Shaping a nanobody against a bacterial serine/threonine kinase

A lone tyrosine is the only aromatic residue in this binding site. It sits on a strand beside a helix crowded with lysines and glutamates. The target is a bacterial serine/threonine protein kinase, possibly just one domain of it, and the binder is a nanobody. Every structure and every effect on binding described here comes from a computational prediction, with nothing measured.

Target sequence: MKRIKEACICQTLHFMLKEDVGHDYAVRVVRDEIKKYKESLENSKTKYKILEETEQADGSVIIKIKKQYNTAPVGSYLD

Starting nanobody: QVQLVESGGGLVQAGGSLRLSCAASRRTVSLSAMAWFRQAPGKEREFVAKINWIRGSITYGDSVKGRFTISRDNAEYLVYLQMDSLKPEDTAVYYCAAALSPSSDWSESYVDYWGQGTQVTVSS

Predicted starting complex, target first:
Amino acid sequence: MKRIKEACICQTLHFMLKEDVGHDYAVRVVRDEIKKYKESLENSKTKYKILEETEQADGSVIIKIKKQYNTAPVGSYLD
Amino acid sequence: QVQLVESGGGLVQAGGSLRLSCAASRRTVSLSAMAWFRQAPGKEREFVAKINWIRGSITYGDSVKGRFTISRDNAEYLVYLQMDSLKPEDTAVYYCAAALSPSSDWSESYVDYWGQGTQVTVSS
């Protein structure tokens, strides 16, 4: 293990629409994918905080998130 | 941007009932949880009840278990708080809250959106 006192991972995730399907269906699929992503965060027991979730003009969604790096303490970095 | 609007507050006698409502405005995000908090004058804000939109689970604060019931409308982000067997100590401003993160350990730091609050007054 590296000598890491405190850390976090910052990610920007862009959930894109499925191609070649109806728009309303594609939007529902994006929302379902985000729900599954959030379930996986809960199941992993990794400490995290979603900073924003923004629907774009085309119906795709951008999530900005801070997460625990490995097992390293997060300190105040999720604040 | 999510805007939360509470309604249903008012004055009621001890032993009575009230039903609060909270509606999220038309929204561009996927809310993961909605909750009720309350704050009596001169006290810290207190957790009342939460509904997790991701898992469907419900949690109550100890002081309201068995008397309060949180529920939702399946078609929208609309949450109700049915308050039965009200006591003078339930007097407070009740706040609707919503979160992007579905944390199992609800704390105010995970609340992303707050409503303006609605006053509930229980007279003896």
């Amino acid at each position: 293990m590296k000598r890491i006192k405190e850390a976090c991972i910052c990610q920007t995730l862009h959930f894109m629409l499925k191609e070649d399907v109806g728009h309303d269906y594609a939007v529902r699929v994006v929302r379902d994918e985000i729900k599954k992503y959030k379930e996986s965060l809960e199941n992993s027991k990794t400490k995290y905080k979603i900073l924003e979730e923004t629907e774009q003009a085309d119906g795709s969604v951008i999530i900005k998130i801070k997460k625990q790096y490995n097992t390293a303490p997060v300190g105040s970095y999720l604040d | 941007q999510v805007q939360l609007v509470e309604s249903g507050g008012g004055l009621v006698q001890a032993g009575g009932s009230l039903r609060l409502s909270c509606a999220a405005s038309r929204r561009t995000v996927s809310l993961s949880a909605m909750a009720w908090f309350r704050q009596a004058p001169g006290k810290e804000r207190e957790f009342v009840a939460k509904i997790n939109w991701i898992r469907g689970s419900i949690t109550y604060g100890d002081s309201v278990k068995g008397r309060f019931t949180i529920s939702r409308d399946n078609a929208e982000y609309l949450v109700y708080l049915q308050m039965d067997s009200l006591k003078p100590e339930d007097t407070a401003v009740y706040y609707c809250a919503a979160a992007l993160s579905p944390s199992s350990d609800w704390s105010e730091s995970y609340v992303d959106y707050w409503g303006q609050g609605t006053q509930v007054t229980v007279s003896s």

Residues are numbered sequentially along each chain, not by an antibody scheme. At the start, the nanobody's CDR1 loop reaches Lys38 on the target's helix and Glu53 and Glu55 on its strand. CDR2 lies against the helix, while CDR3 spans helix and strand near the tyrosine, Tyr48. Mutations are always in the nanobody, and each mutant is compared with the parent sequence, the best design up to that point.

1. Serine 101 to threonine, in CDR3, is predicted to strengthen binding. Threonine keeps serine's hydrogen bond to the backbone of the target's Ile50 and also rests against Tyr48. Its extra methyl group probably supplies that packing while the hydroxyl is preserved. The nanobody's Leu100 loses a backbone hydrogen bond to target Lys38, but the mutant still becomes the parent sequence.

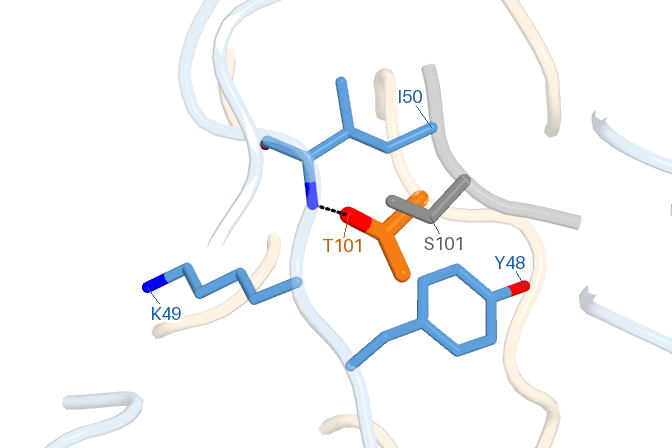
Serine 101 to threonine beside Tyr48, Lys49 and Ile50, with the old side chain in gray, the new one in orange and target residues in blue. Only one of the repeated predictions is pictured each time, with dashes for its possible hydrogen bonds; the text counts only contacts that most of the models share.

2. With threonine 28 to arginine, isoleucine 54 to leucine and serine 103 to glycine, the nanobody is predicted to bind more tightly. Thr28 has no stable contact in the parent sequence, whereas arginine lies against target Glu55, pairs with it backbone to backbone, and hydrogen bonds to the backbone of Gln56. In CDR2, leucine extends isoleucine's packing on target Lys38 and Glu39 to Lys35. Position 103 only grazes the target either way. The individual contributions cannot be separated, and all three mutations are carried forward.

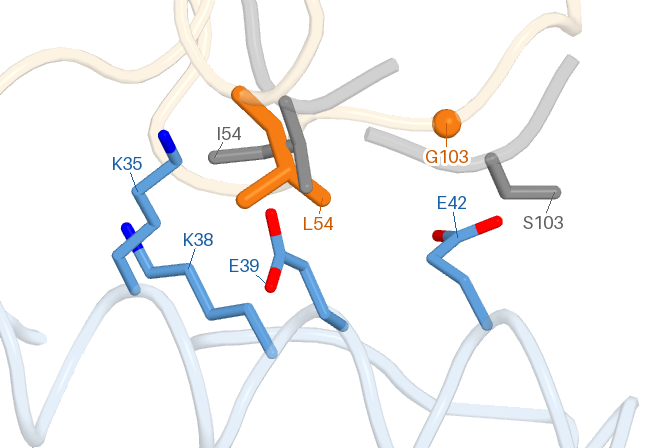
Isoleucine 54 to leucine and serine 103 to glycine, with target Lys35, Lys38, Glu39 and Glu42.

3. Combining arginine 28 to asparagine, serine 32 to glutamine and leucine 54 to glutamate gives a far poorer predicted binder. No reliable binding pose emerges. The mutations disturb Arg28's hold on the target's strand, Ser32's hydrogen bond to target Lys38 and Leu54's packing on the helix. A glutamate at 54 might suit the nearby lysines, but it would also face the target's Glu39. Any of the three could be responsible.

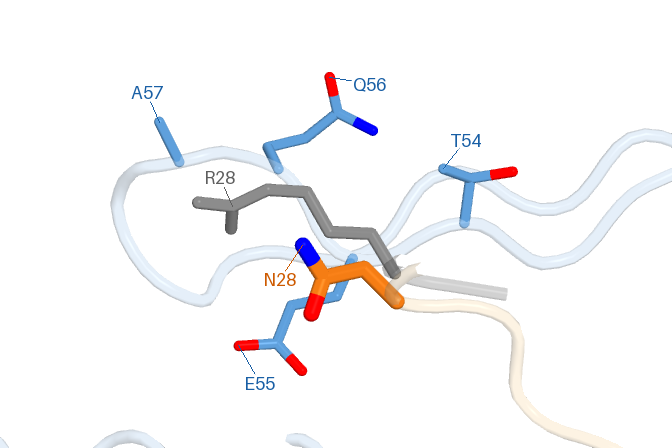
Arginine 28 to asparagine, overlaid on the parent pose near target Thr54, Glu55, Gln56 and Ala57.

4. Threonine 101 to phenylalanine is predicted to weaken binding sharply, and the model cannot place the nanobody with confidence. An aromatic ring might seem a natural partner for the target's Tyr48. However, phenylalanine is much bulkier and has no hydroxyl to offer the backbone of Ile50, so this spot probably needs a small hydrogen-bonding side chain.

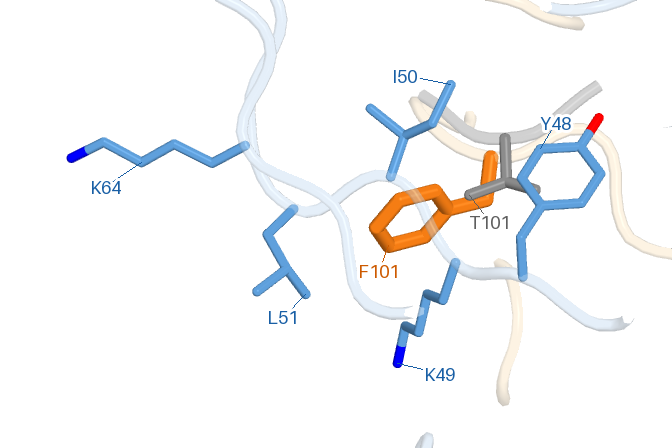
Threonine 101 to phenylalanine, overlaid on the parent pose among target Tyr48, Lys49, Ile50, Leu51 and Lys64.

5. A mutant carrying serine 30 to threonine, leucine 100 to glutamate and tyrosine 110 to valine is predicted to bind much more weakly. It has no convincing pose. In the parent sequence, Ser30 hydrogen bonds to target Arg31 and Glu53, Leu100 covers target Ile50, and Tyr110 leans on target Lys49. Placing a charge against Ile50, close to the strand's glutamates, is a plausible cause, though it is not tested alone.

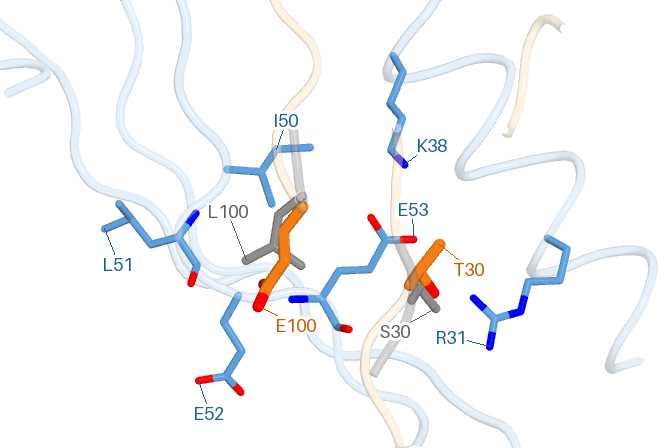
Serine 30 to threonine and leucine 100 to glutamate, overlaid on the parent pose with target Arg31, Lys38 and Ile50 through Glu53.

6. Leucine 54 to asparagine, proline 102 to tryptophan and tyrosine 110 to tryptophan together are predicted to weaken binding greatly. The complex has no dependable arrangement. Asparagine offers less nonpolar surface to the helix, while large rings replace the residues lying on target Tyr48 and Lys49. Lost packing and crowding are both possible explanations.

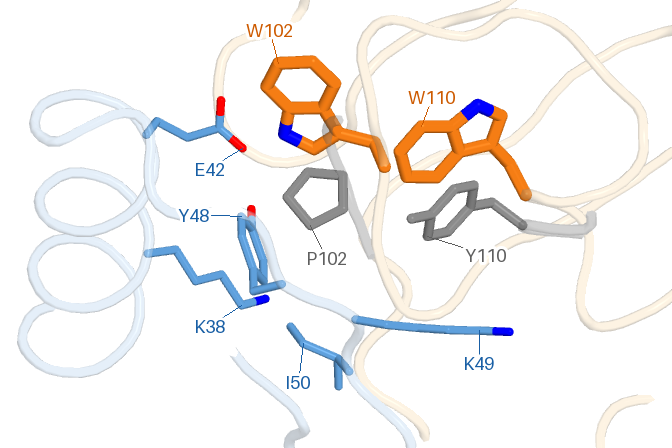
Proline 102 to tryptophan and tyrosine 110 to tryptophan, overlaid on the parent pose with target Lys38, Glu42, Tyr48, Lys49 and Ile50.

7. Valine 29 to proline, in CDR1, makes a much poorer predicted binder. Valine only brushes target Glu53, and proline makes no lasting contact, but the pose moves. The nanobody's Arg28 loses its hydrogen bonds to target Glu55 and Gln56, and its Ser30 lets go of target Arg31. Proline restricts the backbone and lacks an amide hydrogen, so it likely distorts the loop that positions these neighbors.

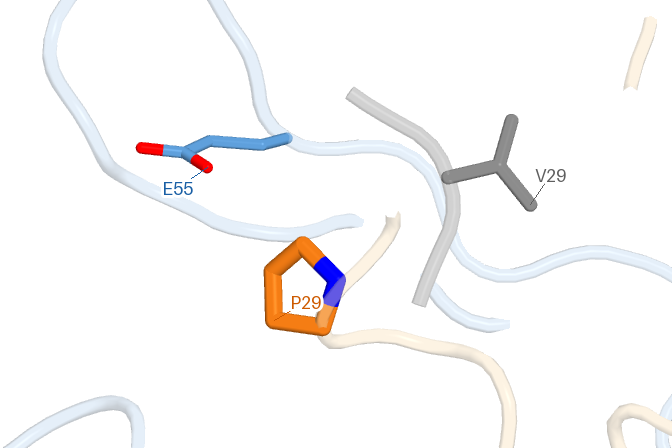
Valine 29 to proline near target Glu55, with the parent nanobody overlaid on the new pose.

8. Changing proline 102 to lysine is predicted to weaken binding severely. Proline's compact ring sits against the target's Tyr48, whereas the lysine mutant finds no trustworthy pose. Target Glu42 is a possible charge partner, but target Lys38 is also close, and a long, flexible side chain may simply not fit.

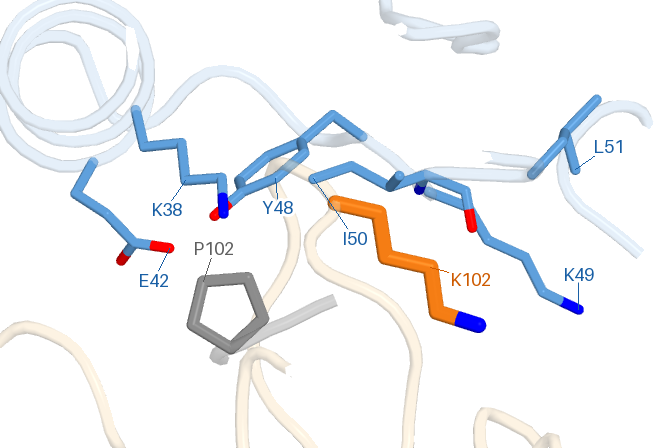
Proline 102 to lysine, overlaid on the parent pose with target Lys38, Glu42 and Tyr48 through Leu51.

9. The proline 102 to methionine mutant is predicted to bind far more weakly. It too lacks a credible pose. Methionine is uncharged and hydrophobic, so charge alone cannot account for the sensitivity of this position. Proline's shape against target Tyr48, or its stiffening of CDR3, seems more important.

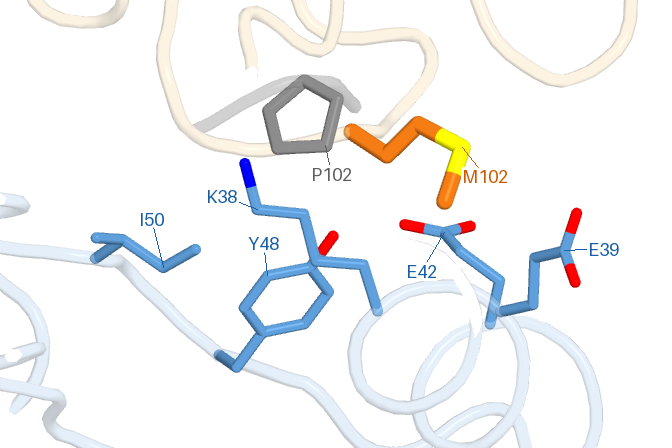
Proline 102 to methionine, with target Lys38, Glu39, Glu42, Tyr48 and Ile50.

10. Leucine 100 to lysine, threonine 101 to lysine and tyrosine 110 to aspartate yield a far poorer predicted binder. The model settles on no clear pose. Charges replace the side chains that pack on target Ile50, Tyr48 and Lys49, and Thr101's hydroxyl disappears. Although the strand carries charges of its own, CDR3 appears to depend on close packing and backbone hydrogen bonding there.

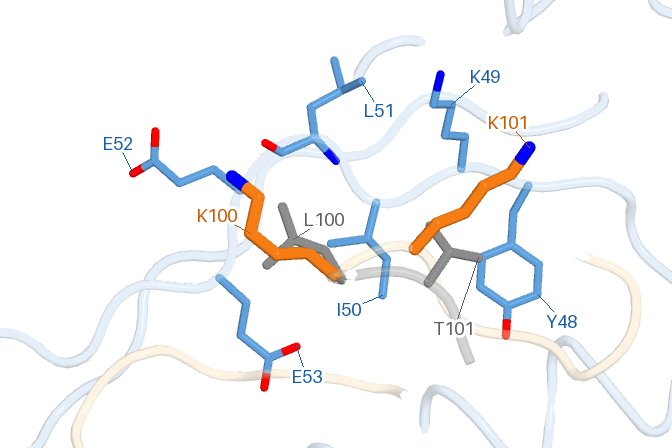
Leucine 100 to lysine and threonine 101 to lysine, overlaid on the parent pose along target Tyr48 through Glu53.

11. Arginine 27 to asparagine, serine 30 to valine and tryptophan 53 to leucine are together predicted to strengthen binding. Valine gives up serine's hydrogen bond to target Arg31 but nestles against Arg31, Ile34, Lys35 and Lys38, while its backbone bonds to Lys38 and Glu53. The hydrocarbon stems of arginine and lysine can make good partners for a nonpolar side chain. Asn27 hardly reaches the target and the nanobody's position 53 has no regular contact before or after, so valine is the likeliest contributor, though it is not isolated. Arg28 loses its hydrogen bonds to the target's strand, while Leu100 regains its bond to target Lys38. All three mutations enter the parent sequence.

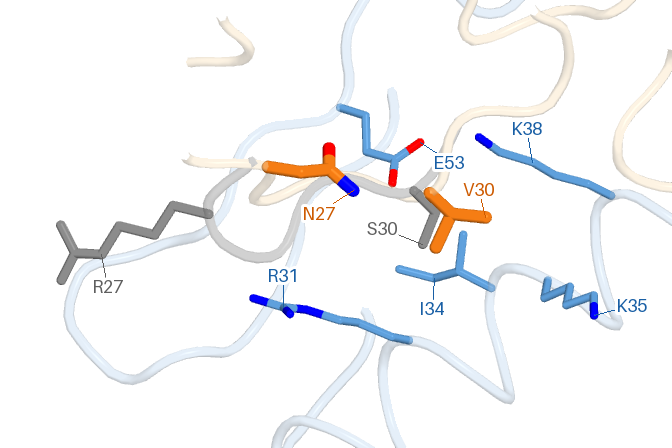
Serine 30 to valine and arginine 27 to asparagine, with target Arg31, Ile34, Lys35, Lys38 and Glu53 and the parent nanobody overlaid on the new pose.

12. With asparagine 27 to arginine, valine 30 to serine and threonine 101 to serine, the nanobody is predicted to bind much more weakly. Both serines retain the hydrogen bonds at their positions, but packing on the target's helix vanishes at 30, as does packing on target Tyr48 and Lys49 at 101. Position 27 stays peripheral. This suggests that the hydrogen bonds need nonpolar contact alongside them.

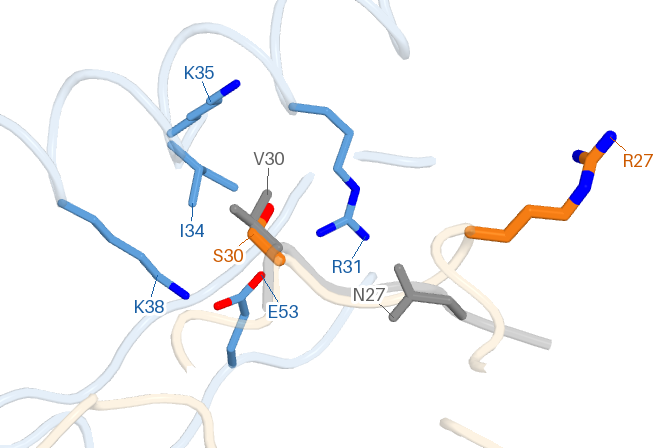
Valine 30 to serine and asparagine 27 to arginine, with target Arg31, Ile34, Lys35, Lys38 and Glu53.

13. Serine 32 to tyrosine, in CDR1, is predicted to weaken binding drastically. Serine hydrogen bonds to the target's Lys38, and the mutant has no well-defined pose. Tyrosine also has a hydroxyl, but carries it at the far end of a large ring, probably too far out for the same bond and too bulky for the space.

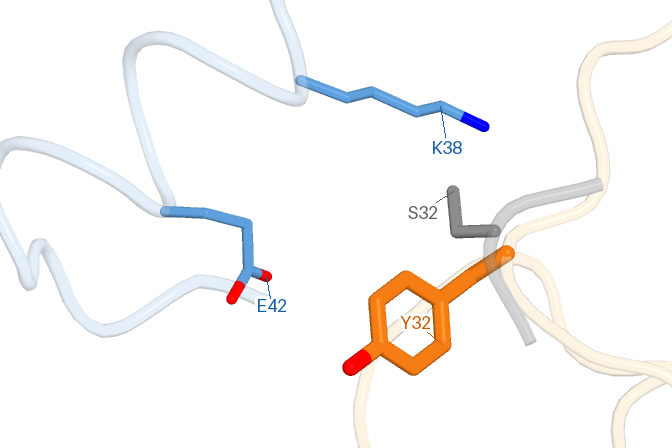
Serine 32 to tyrosine, with target Lys38 and Glu42.

14. Asparagine 52 to serine, in CDR2, gives a better predicted binder. Asparagine only skims target Glu42 and serine has no consistent contact, so direct interactions do not explain the gain. Elsewhere, the nanobody's Leu54 picks up packing on target Lys35 and its Pro102 on Lys38, while its Arg55 trades packing on Glu42 for a hydrogen bond to the backbone of Glu39. The smaller residue may let the loops settle against the helix. The mutation is kept.

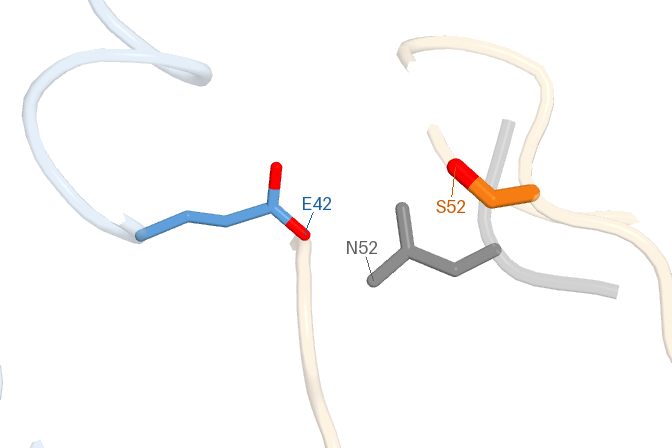
Asparagine 52 to serine, with target Glu42.

15. The combination of valine 30 to threonine, leucine 31 to phenylalanine and tyrosine 110 to arginine is predicted to bind far more weakly. Threonine has nearly valine's shape and keeps the backbone bonds, yet its packing shrinks to target Ile34 alone. Phe31 adds only a glancing contact with target Lys38. Arg110 loses tyrosine's contact with target Lys49, possibly through charge repulsion, and Gly103 loses a backbone hydrogen bond to target Glu42. The cost cannot be assigned to one mutation.

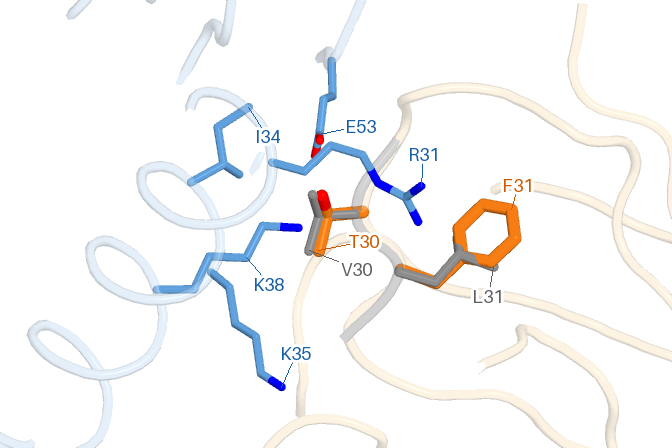
Valine 30 to threonine and leucine 31 to phenylalanine, with target Arg31, Ile34, Lys35, Lys38 and Glu53.

16. Proline 102 to valine, serine 109 to aspartate and aspartate 112 to leucine make a much poorer predicted binder. In this parent sequence, proline fits among target Lys38, Leu41, Glu42 and Tyr48, with a backbone hydrogen bond to Tyr48. Valine keeps only the contact with Glu42, and CDR2 loses part of its hold on the helix. Positions 109 and 112 remain at the fringe, which points toward position 102 without proving it.

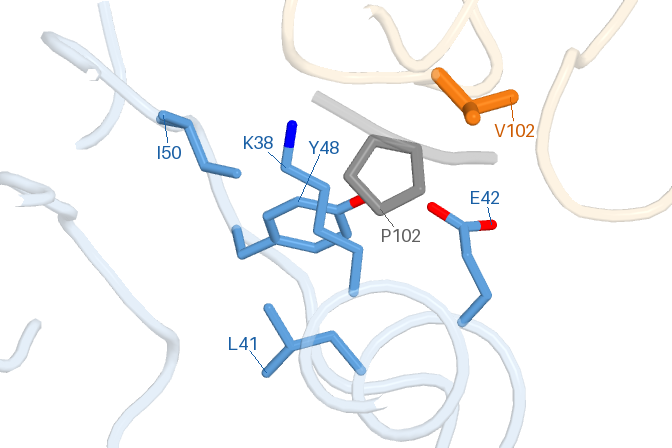
Proline 102 to valine, with target Lys38, Leu41, Glu42, Tyr48 and Ile50.

17. Proline 102 to alanine is predicted to weaken binding. The loss is clear, though milder than in the other mutants at this position. Alanine preserves the backbone hydrogen bond to target Tyr48 but none of the ring's packing, and the nanobody's Arg55 loses its bonds to target Glu39 and Glu42. A small residue apparently fits here without filling the space or bracing the loop as proline does.

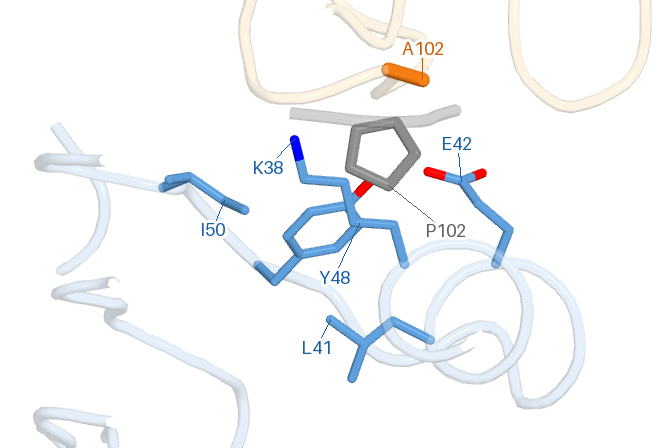
Proline 102 to alanine, with target Lys38, Leu41, Glu42, Tyr48 and Ile50.

18. Arginine 55 to leucine, in CDR2, is predicted to bind much more weakly. Arginine forms a salt bridge with target Glu42 and hydrogen bonds to Asn43 and the backbone of Glu39. Leucine can do none of this and only grazes Glu39. The nanobody's Val30 and Gly103 also lose contacts with the helix. This acidic end of the helix seems to need a long, positively charged hydrogen-bond donor.

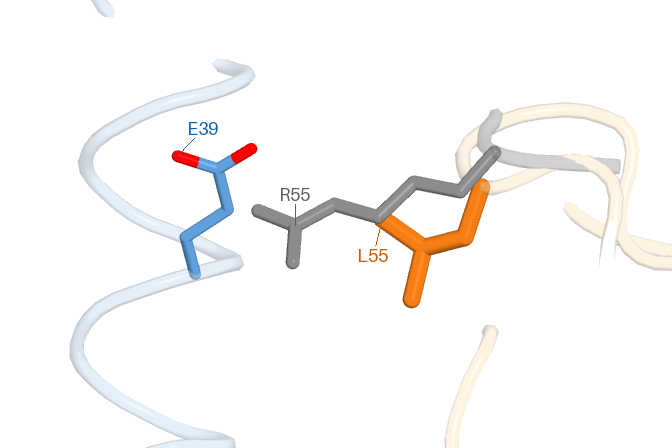
Arginine 55 to leucine near target Glu39, with the parent nanobody overlaid on the new pose.

The best design overall is mutant 14, which has a confidently modelled interface and is predicted to bind far more tightly than the starting nanobody. Its accumulated mutations are Asn27, Arg28, Val30, Ser52, Leu53, Leu54, Thr101 and Gly103.

Final nanobody: QVQLVESGGGLVQAGGSLRLSCAASRNRVVLSAMAWFRQAPGKEREFVAKISLLRGSITYGDSVKGRFTISRDNAEYLVYLQMDSLKPEDTAVYYCAAALTPGSDWSESYVDYWGQGTQVTVSS

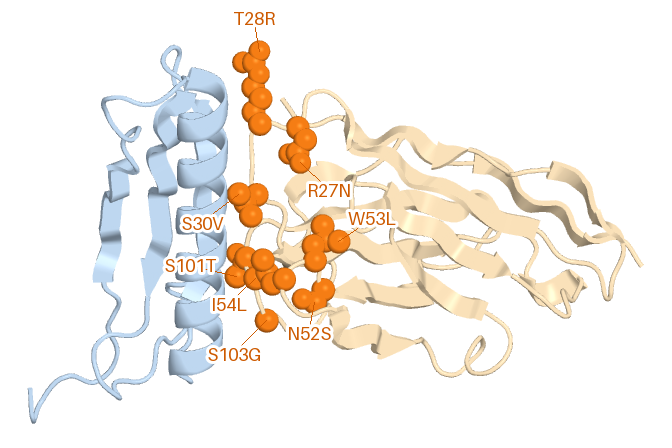
The final complex, with the target in pale blue, the nanobody in pale orange and side chains that differ from the start as orange spheres.

Along the target's helix, the predictions favor nonpolar side chains that lie against the stems of its charged residues: valine at nanobody position 30 and leucine at 54, although both arrived with other mutations. Polar contacts are favored at particular points, with a small serine at 32 for target Lys38 and an arginine at 55 for target Glu39, Glu42 and Asn43. Serine is preferred to asparagine at nearby position 52.

Along the strand, the predictions favor a closely fitted CDR3. Leu100 covers target Ile50, Thr101 combines packing on Tyr48 with a hydrogen bond to Ile50's backbone, and Pro102 fills the space between Tyr48 and the helix. Tyr110 rests on target Lys49, though its role is never tested alone.

The predictions argue against aromatic bulk at nanobody positions 32 and 101, proline at 29, leucine at 55 and every tested replacement for Pro102. Mutants that put new charges into the CDR3 contacts also fare poorly. Despite its charged surface, this target appears to favor snug packing and backbone hydrogen bonds, supported by a well-placed salt bridge.